# Recognizing the strand edge of a plant dynein light chain

An exposed β-strand poses a two-part chemical problem. Its backbone needs hydrogen-bond partners in the proper register, while the surrounding side chains need partners of suitable shape and charge. On this dynein light chain from flowering plants (Mesangiospermae), those side chains mix aromatic rings with polar and acidic groups.

Target sequence: MLEGKALVEDTDMPIKMQIQAMAYASQALDLYDVLDCKSIAAHIKKEFDKKYGNGWQCVVGSNFGCFFTHTKGTFIYFTLETLNFLIFKGASSPPPPPPPPQ

Starting 75-residue minibinder: MELKVDIEDYEVKVTDDFLRVSIEKGGYYRNLFYKDVGKSPDEGDEEEIGNFSEEEKKKLIEIAKEALKKYEEAQ

A model of the two together, with the target as the first chain:
Amino acid sequence: MLEGKALVEDTDMPIKMQIQAMAYASQALDLYDVLDCKSIAAHIKKEFDKKYGNGWQCVVGSNFGCFFTHTKGTFIYFTLETLNFLIFKGASSPPPPPPPPQ
Amino acid sequence: MELKVDIEDYEVKVTDDFLRVSIEKGGYYRNLFYKDVGKSPDEGDEEEIGNFSEEEKKKLIEIAKEALKKYEEAQ
Repeated sequence: MLEGKALVEDTDMPIKMQIQAMAYASQALDLYDVLDCKSIAAHIKKEFDKKYGNGWQCVVGSNFGCFFTHTKGTFIYFTLETLNFLIFKGASSPPPPPPPPQ
Repeated sequence: MELKVDIEDYEVKVTDDFLRVSIEKGGYYRNLFYKDVGKSPDEGDEEEIGNFSEEEKKKLIEIAKEALKKYEEAQ
């Protein structure tokens, strides 16, 4: 029996991309401690950049607020286990913005 | 319970779980998002991804506060 794990709460992504987002999040949770939200977010961003091109951002946590820009069809907010995931691609710009130091 | 409403040119979605205020700007969306609806937008510790002017942030917060009021009245 599969656990009821991921629940998509809000998105404009095509369904295949939604499934991929949840799969990468699940993969990240197998690799990293659930408290290591920065590593989880970085893993998901890296995989999305590889598969869909640069410019992706990922916020992971249990409680957050943010201002962000996304291009059409690139936004998802979903929950998986105890964490919440916000994934989106910013405005179409080739240079990847590296995250600031910790 | 979900509230979907337009306030001015802004699309808003509010649930017991989250609030998103969104406005389209020529093929992209400018958003304010809160996980954990019921908390005041007055907290003031929003992360900023991309460049948002203070005027734009103030407007998004204003819309978010109006949306939360509508949501609470609809409960």

The structures and outcomes described here were computed by a structure prediction model, not measured, and real binding may differ.

In the starting model, the binder's fourth strand paired with the target's backbone from F64 to H70, and a binder loop containing E47 and I49 bonded to the same strand. The binder's K13, F18 and R20 gathered around target D10. Each design was made from the best so far, called the working design, and compared with it. All edits refer to the binder.

## 1. N31V, I49S and K57V

This design was far inferior by the score. Binder N31 had hydrogen-bonded to target F68 and H70, I49 had rested against target Q57 and F88, and K57, in the helix, had met target F67. The variant had no reliable pose, so damage from losing the amide or shortening the other side chains could only be inferred.

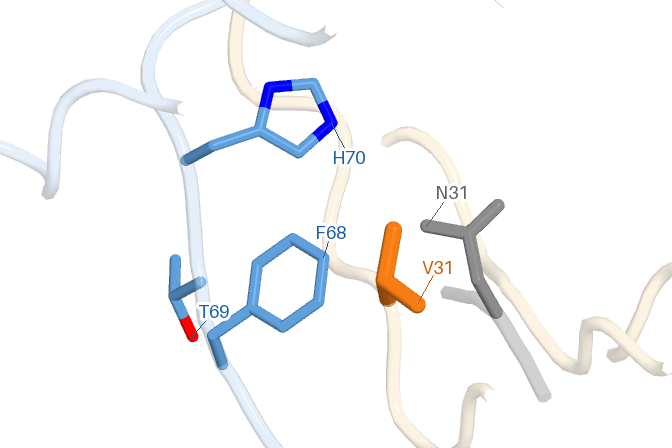
N31V is shown with the old side chain in gray, the new one in orange, and target F68, T69 and H70 in blue. Each close-up shows one of several predicted models, with close polar atoms joined by dashes; only those that persist from model to model count as bonds in the text.

## 2. G27Q and K35E

The pair was predicted to diminish binding sharply, and the binder's placement became uncertain. G27 had occupied a loop near target T71 and K72, while K35 had lain against target F64 and N84. Either the loss of glycine's flexibility or the charge reversal may have unsettled the fourth strand.

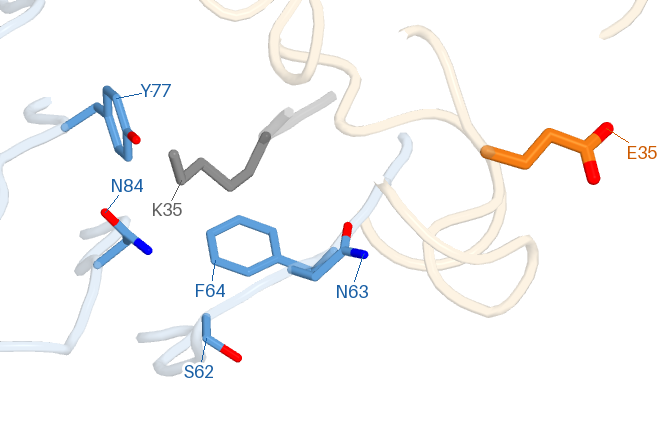
K35E is overlaid on the earlier pose near target F64 and N84.

## 3. R20A, L32M and E47D

By the score, the result was far inferior. Binder R20 had formed a salt bridge with target D10, L32 had touched target F67, and E47 had bonded through its backbone to target G65 and F67. Alanine cannot form that salt bridge, but without a dependable pose the cause stayed unresolved.

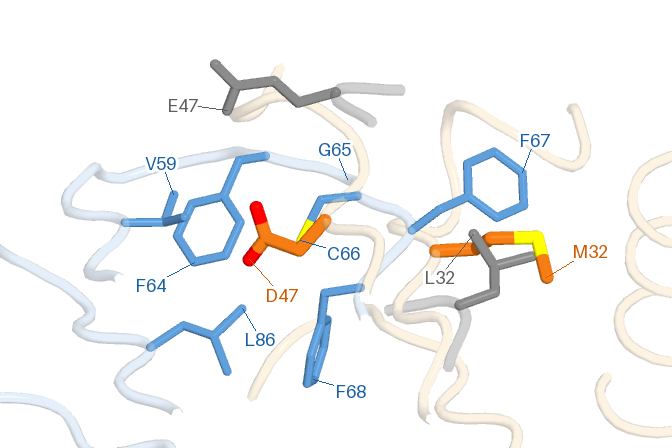
E47D and L32M are overlaid on the earlier pose beside target G65, C66 and F67.

## 4. Y29V and Y34I

These fourth-strand edits left predicted binding about unchanged. V29 gave up packing against target K72 but kept the backbone bond to H70, and I34 only grazed target G65, where tyrosine had packed. Neither ring seemed essential, perhaps because β-branched replacements suit a strand. The starting sequence remained the working design.

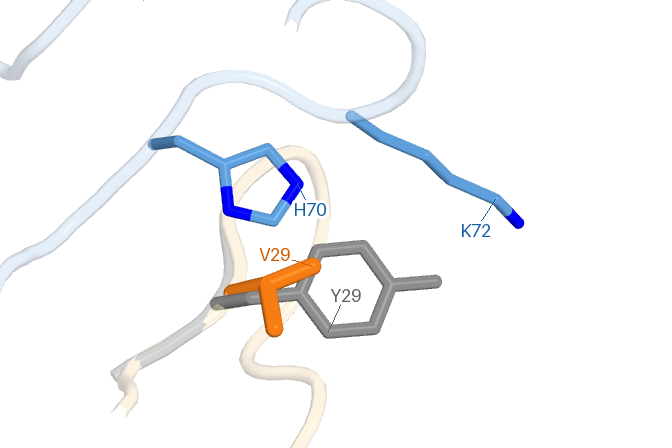
Y29V appears beside target H70 and K72.

## 5. E46I and F52M

Together these loop edits were predicted to boost binding, and both entered the working design. Glutamate 46 had lain against target G65 and F67; isoleucine also reached C66. M52 kept phenylalanine's contacts with target F67 and F68. A nonpolar residue at 46 plausibly suited this uncharged patch, although neither edit was isolated and packing also shifted elsewhere.

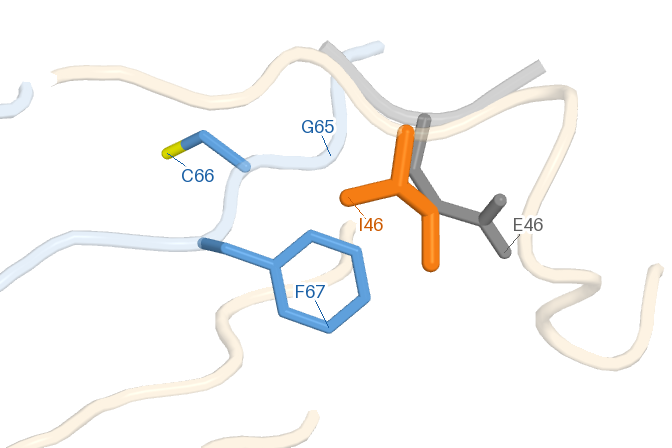
E46I appears with target G65, C66 and F67.

## 6. Y28N and K35L

The design proved far inferior by the score and could not be placed with confidence. At opposite ends of the fourth strand, Y28 had covered target T69 and A91, and K35 had leaned on target N84. The shorter replacements may have loosened either end.

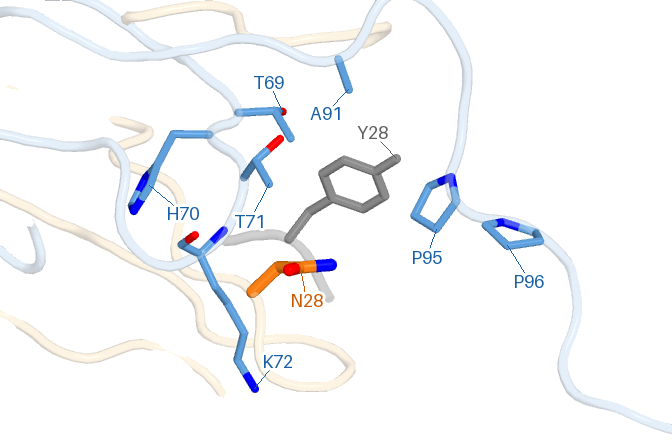
Y28N is overlaid on the earlier pose near target T69 and A91.

## 7. F18N, R30Y and K35Y

Predicted binding was greatly diminished. Binder F18 had spread across target E9, D10 and Y77, whereas asparagine scarcely reached Y77. Y30 lost arginine's hydrogen bond to target T69, and Y35 packed against target N63 in place of N84. Any of these losses could have contributed.

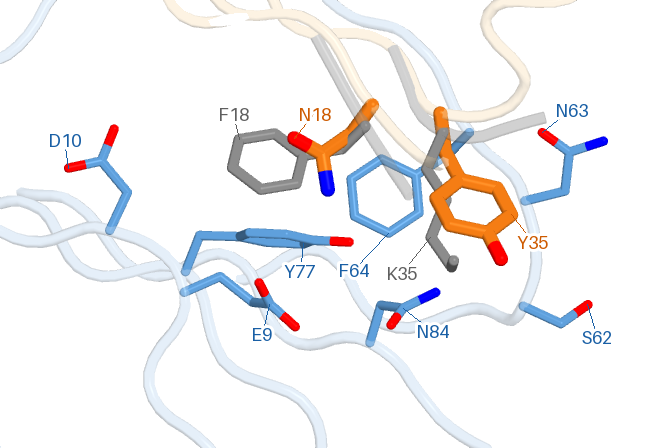
K35Y and F18N appear with target E9, D10, N63, Y77 and N84.

## 8. F18L and E47T

The score rated this pair far inferior. Leucine still met target Y77 but no longer E9 or D10, while T47 preserved the loop's backbone bonds. Position 18 may have needed a broad aromatic face, although binder R30 also lost its hydrogen bond to target T69, and threonine could not be cleared of blame.

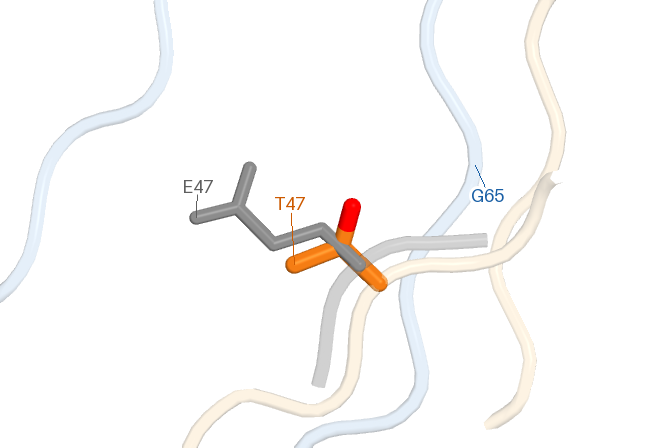
E47T appears next to target G65.

## 9. D17V, K35E and I49P

These edits were expected to diminish binding severely, and no trustworthy pose emerged. Valine removed an acid from beside target E9, but glutamate introduced one near target N84. Proline lacks an amide hydrogen, so it may have disrupted the backbone pairing that I49 had made with target F67.

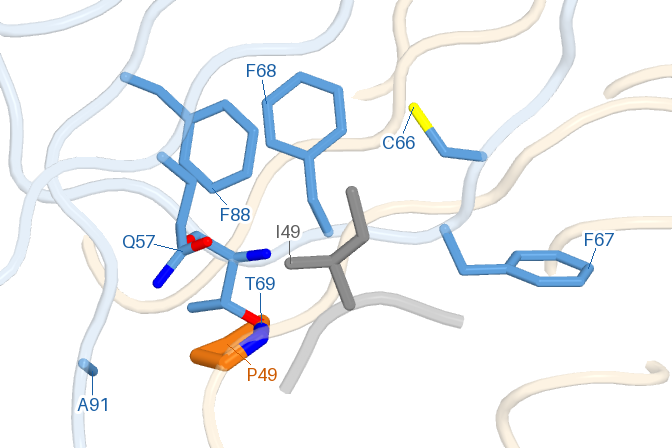
I49P is overlaid on the earlier pose among target Q57, C66, F67 and F88.

## 10. F33H, D36E and I49A

This combination was inferior by the score. H33 retained the ring contacts with target F64 and Y77, and E36 gained a hydrogen bond to target N63. A49 kept its backbone bond and touched target F88 but fell short of Q57 and C66. Thinner packing, or a polar ring among aromatics, may have outweighed the new bond.

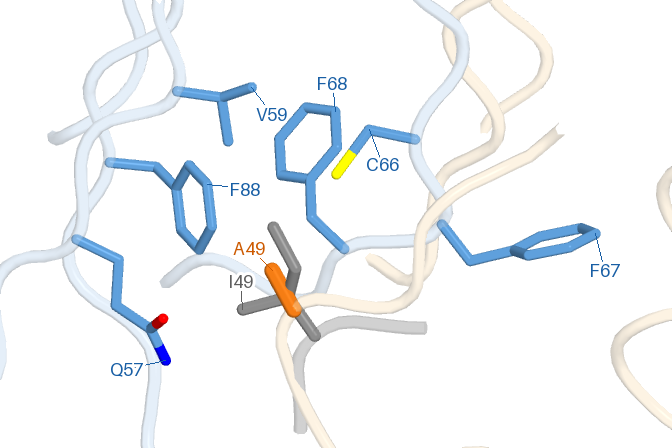
I49A appears among target Q57, C66, F67 and F88.

## 11. K13E and I46A

The two edits were predicted to diminish binding greatly. K13, on the second strand, had hydrogen-bonded to the backbone of target E9. Glutamate lost that bond and brought negative charge close to target D10. Since A46 kept isoleucine's partners, repulsion was the more visible explanation, though reduced bulk could also have mattered.

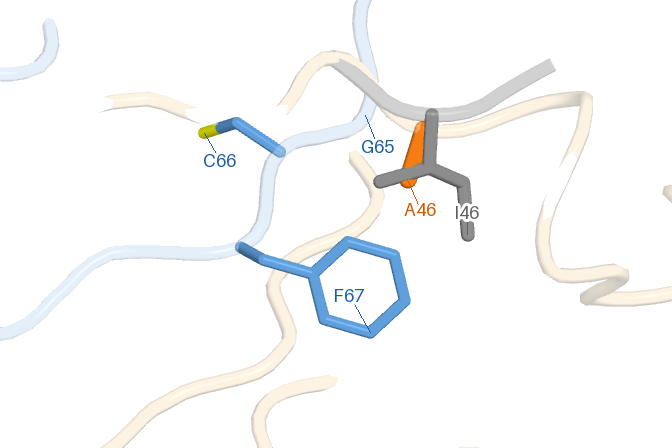
I46A appears against target G65, C66 and F67.

## 12. Y34F, E48D and M52F

This design was superior by the score and became the working design. F34 and D48, like their predecessors, only brushed the target. The restored F52 met target F67 and F68, as methionine had. A rigid ring may have fitted those aromatic neighbors better, but the contacts did not explain the gain.

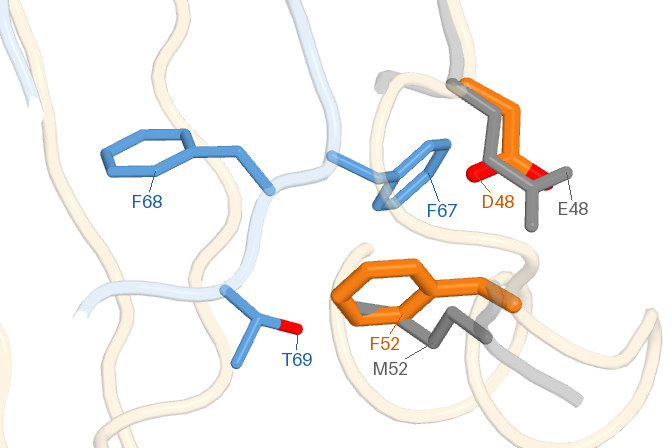
M52F and E48D appear with target F67, F68 and T69.

## 13. I46V, I49N and K57F

A far inferior score followed. V46 and F57 kept their predecessors' partners, while N49 held its backbone bond but exchanged target F88 for F68. Placing an amide in this nonpolar setting probably carried a desolvation cost, though the other edits may have shared responsibility.

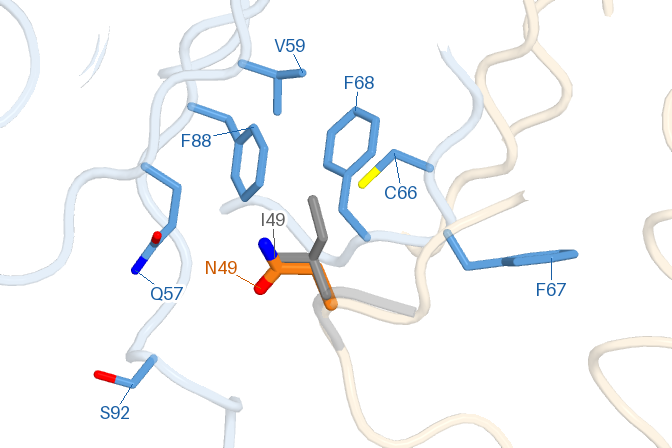
I49N appears among target C66, F68 and F88.

## 14. Y28F and K57Y

Modelled binding diminished steeply. Without its hydroxyl, binder residue 28 still touched target T69 but lost A91. Y57 lay against target F67, as lysine had. So small a contact change did not account for the size of the drop; the helix's lost charge or added bulk may have contributed.

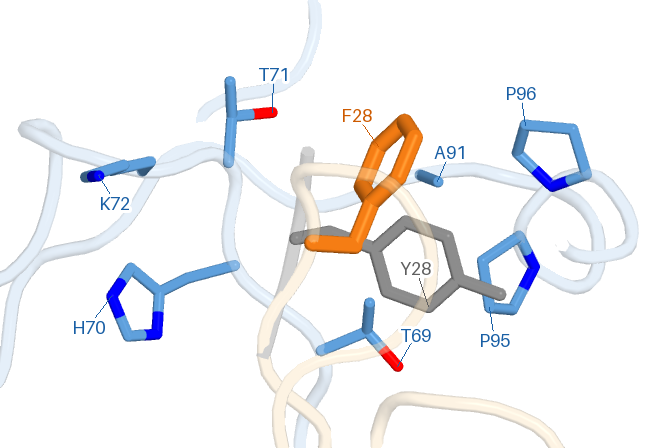
Y28F appears near target T69 and A91.

## 15. R20K and L32M

The design was about equal by the score and was not carried forward. Lysine reproduced arginine's salt bridge to target D10 and its contact with F75, and M32 still met target F67. Preserving charge at one position and nonpolar character at the other apparently sufficed.

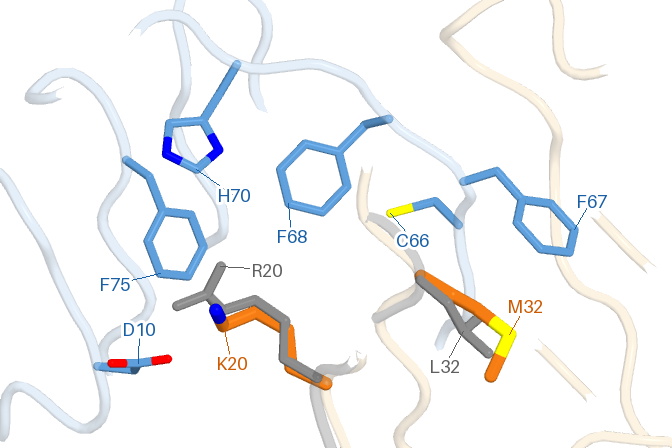
R20K and L32M appear with target D10, F67 and F75.

## 16. N31M, G50N and F52L

These edits were predicted to diminish binding. M31 kept the strand pairing but traded asparagine's side-chain hydrogen bonds, to target H70 and the F68 backbone, for more packing. N50 gained a bond to the backbone of target T69, and L52 retained its aromatic partners. The additions seemingly failed to repay the polar losses, which included bonds from binder G27 and R30.

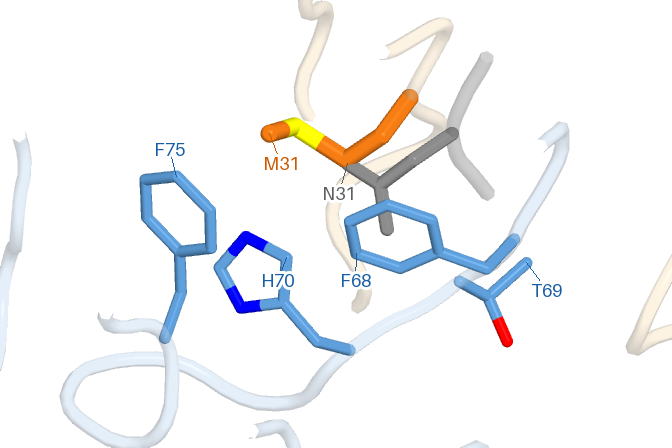
N31M appears beside target F68, H70 and F75.

## 17. D17N, F34N and K35V

The variant was far inferior by the score, with no credible placement. Binder D17 had hydrogen-bonded to target Y77, F34 had hardly engaged the target, and K35 had reached target N84. Losing lysine's reach, or weakening the strand with asparagine at 34, was a possible cause.

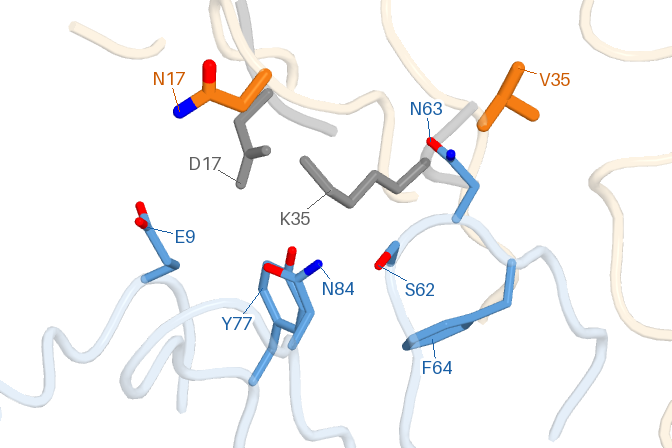
K35V and D17N are overlaid on the earlier pose near target E9, F64, Y77 and N84.

## 18. D17V, R20Y and K25R

Binding was predicted to diminish greatly. Y20 gained a hydrogen bond to target H70 but forfeited the D10 salt bridge, and binder N31 lost its own bond to that histidine. V17 lost the bond to target Y77, and position 25 made no lasting contact before or after. Disruption of this polar network was the likely cost.

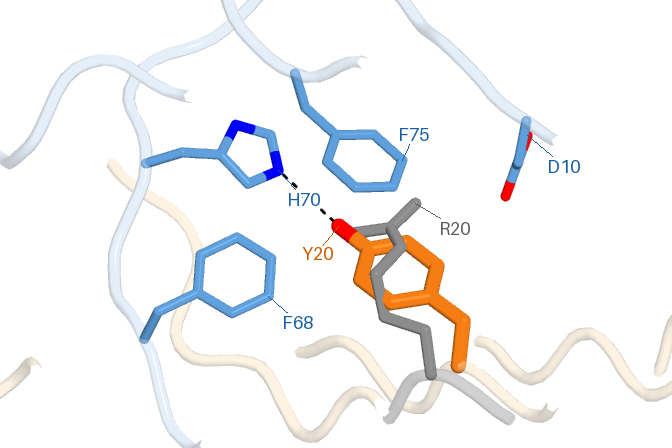
R20Y appears with target D10, H70 and F75.

## 19. K13E, K35R and I46E

This set was far inferior by the score. E13 replaced a salt bridge to target D10 with like charges at close range. R35 kept lysine's contacts and added a bond to the backbone of target S62, while E46 returned an acid to the patch around target C66. Unfavorably placed charge again offered a plausible explanation.

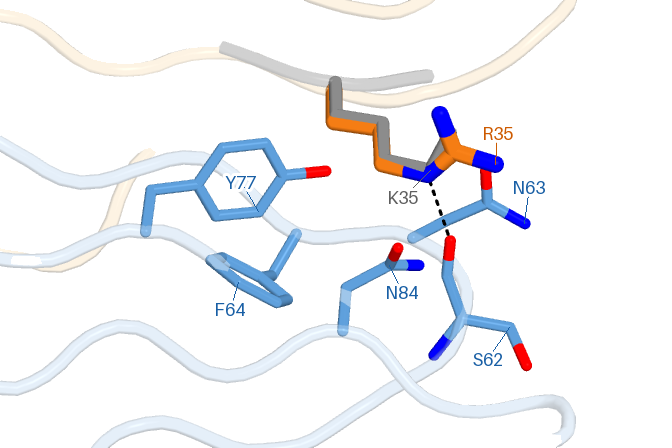
K35R appears beside target S62, F64 and N84.

## What the predictions favored

The best design was design 12, far superior to the start by the score and confidently modelled at the interface. It carried Y34F, E46I and E48D, with F52 restored.

Final sequence: MELKVDIEDYEVKVTDDFLRVSIEKGGYYRNLFFKDVGKSPDEGDIEDIGNFSEEEKKKLIEIAKEALKKYEEAQ

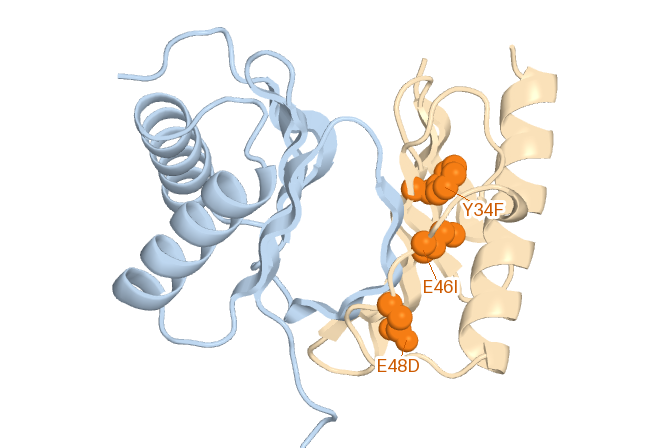
The final complex shows the target in pale blue, the binder in pale orange, and side chains that differ from the start as orange spheres.

The predictions favored backbone pairing with the target strand through binder positions 29, 31, 33 and 35, joined by loop positions 47 and 49. Around target F67 they favored largely nonpolar packing from binder L32, I46, F52, L60 and I61, alongside K57, with I49 reaching target F88. Around target D10 they favored positive charge at binder positions 13 and 20 and an aromatic ring at 18. Along the fourth strand, they favored keeping Y28, the hydrogen-bonding amide of N31, and K35.

Because edits came in groups, these individual preferences remained inferences. Valine at 29, methionine at 32, isoleucine or phenylalanine at 34 and lysine at 20 were tolerated. The changes to avoid, by prediction, were an acid at 13, a smaller residue at 18, a neutral one at 20, a nonpolar one at 31, and a small or polar residue or proline at 49. Every design that replaced binder D17, Y28, K35 or K57 also lost ground.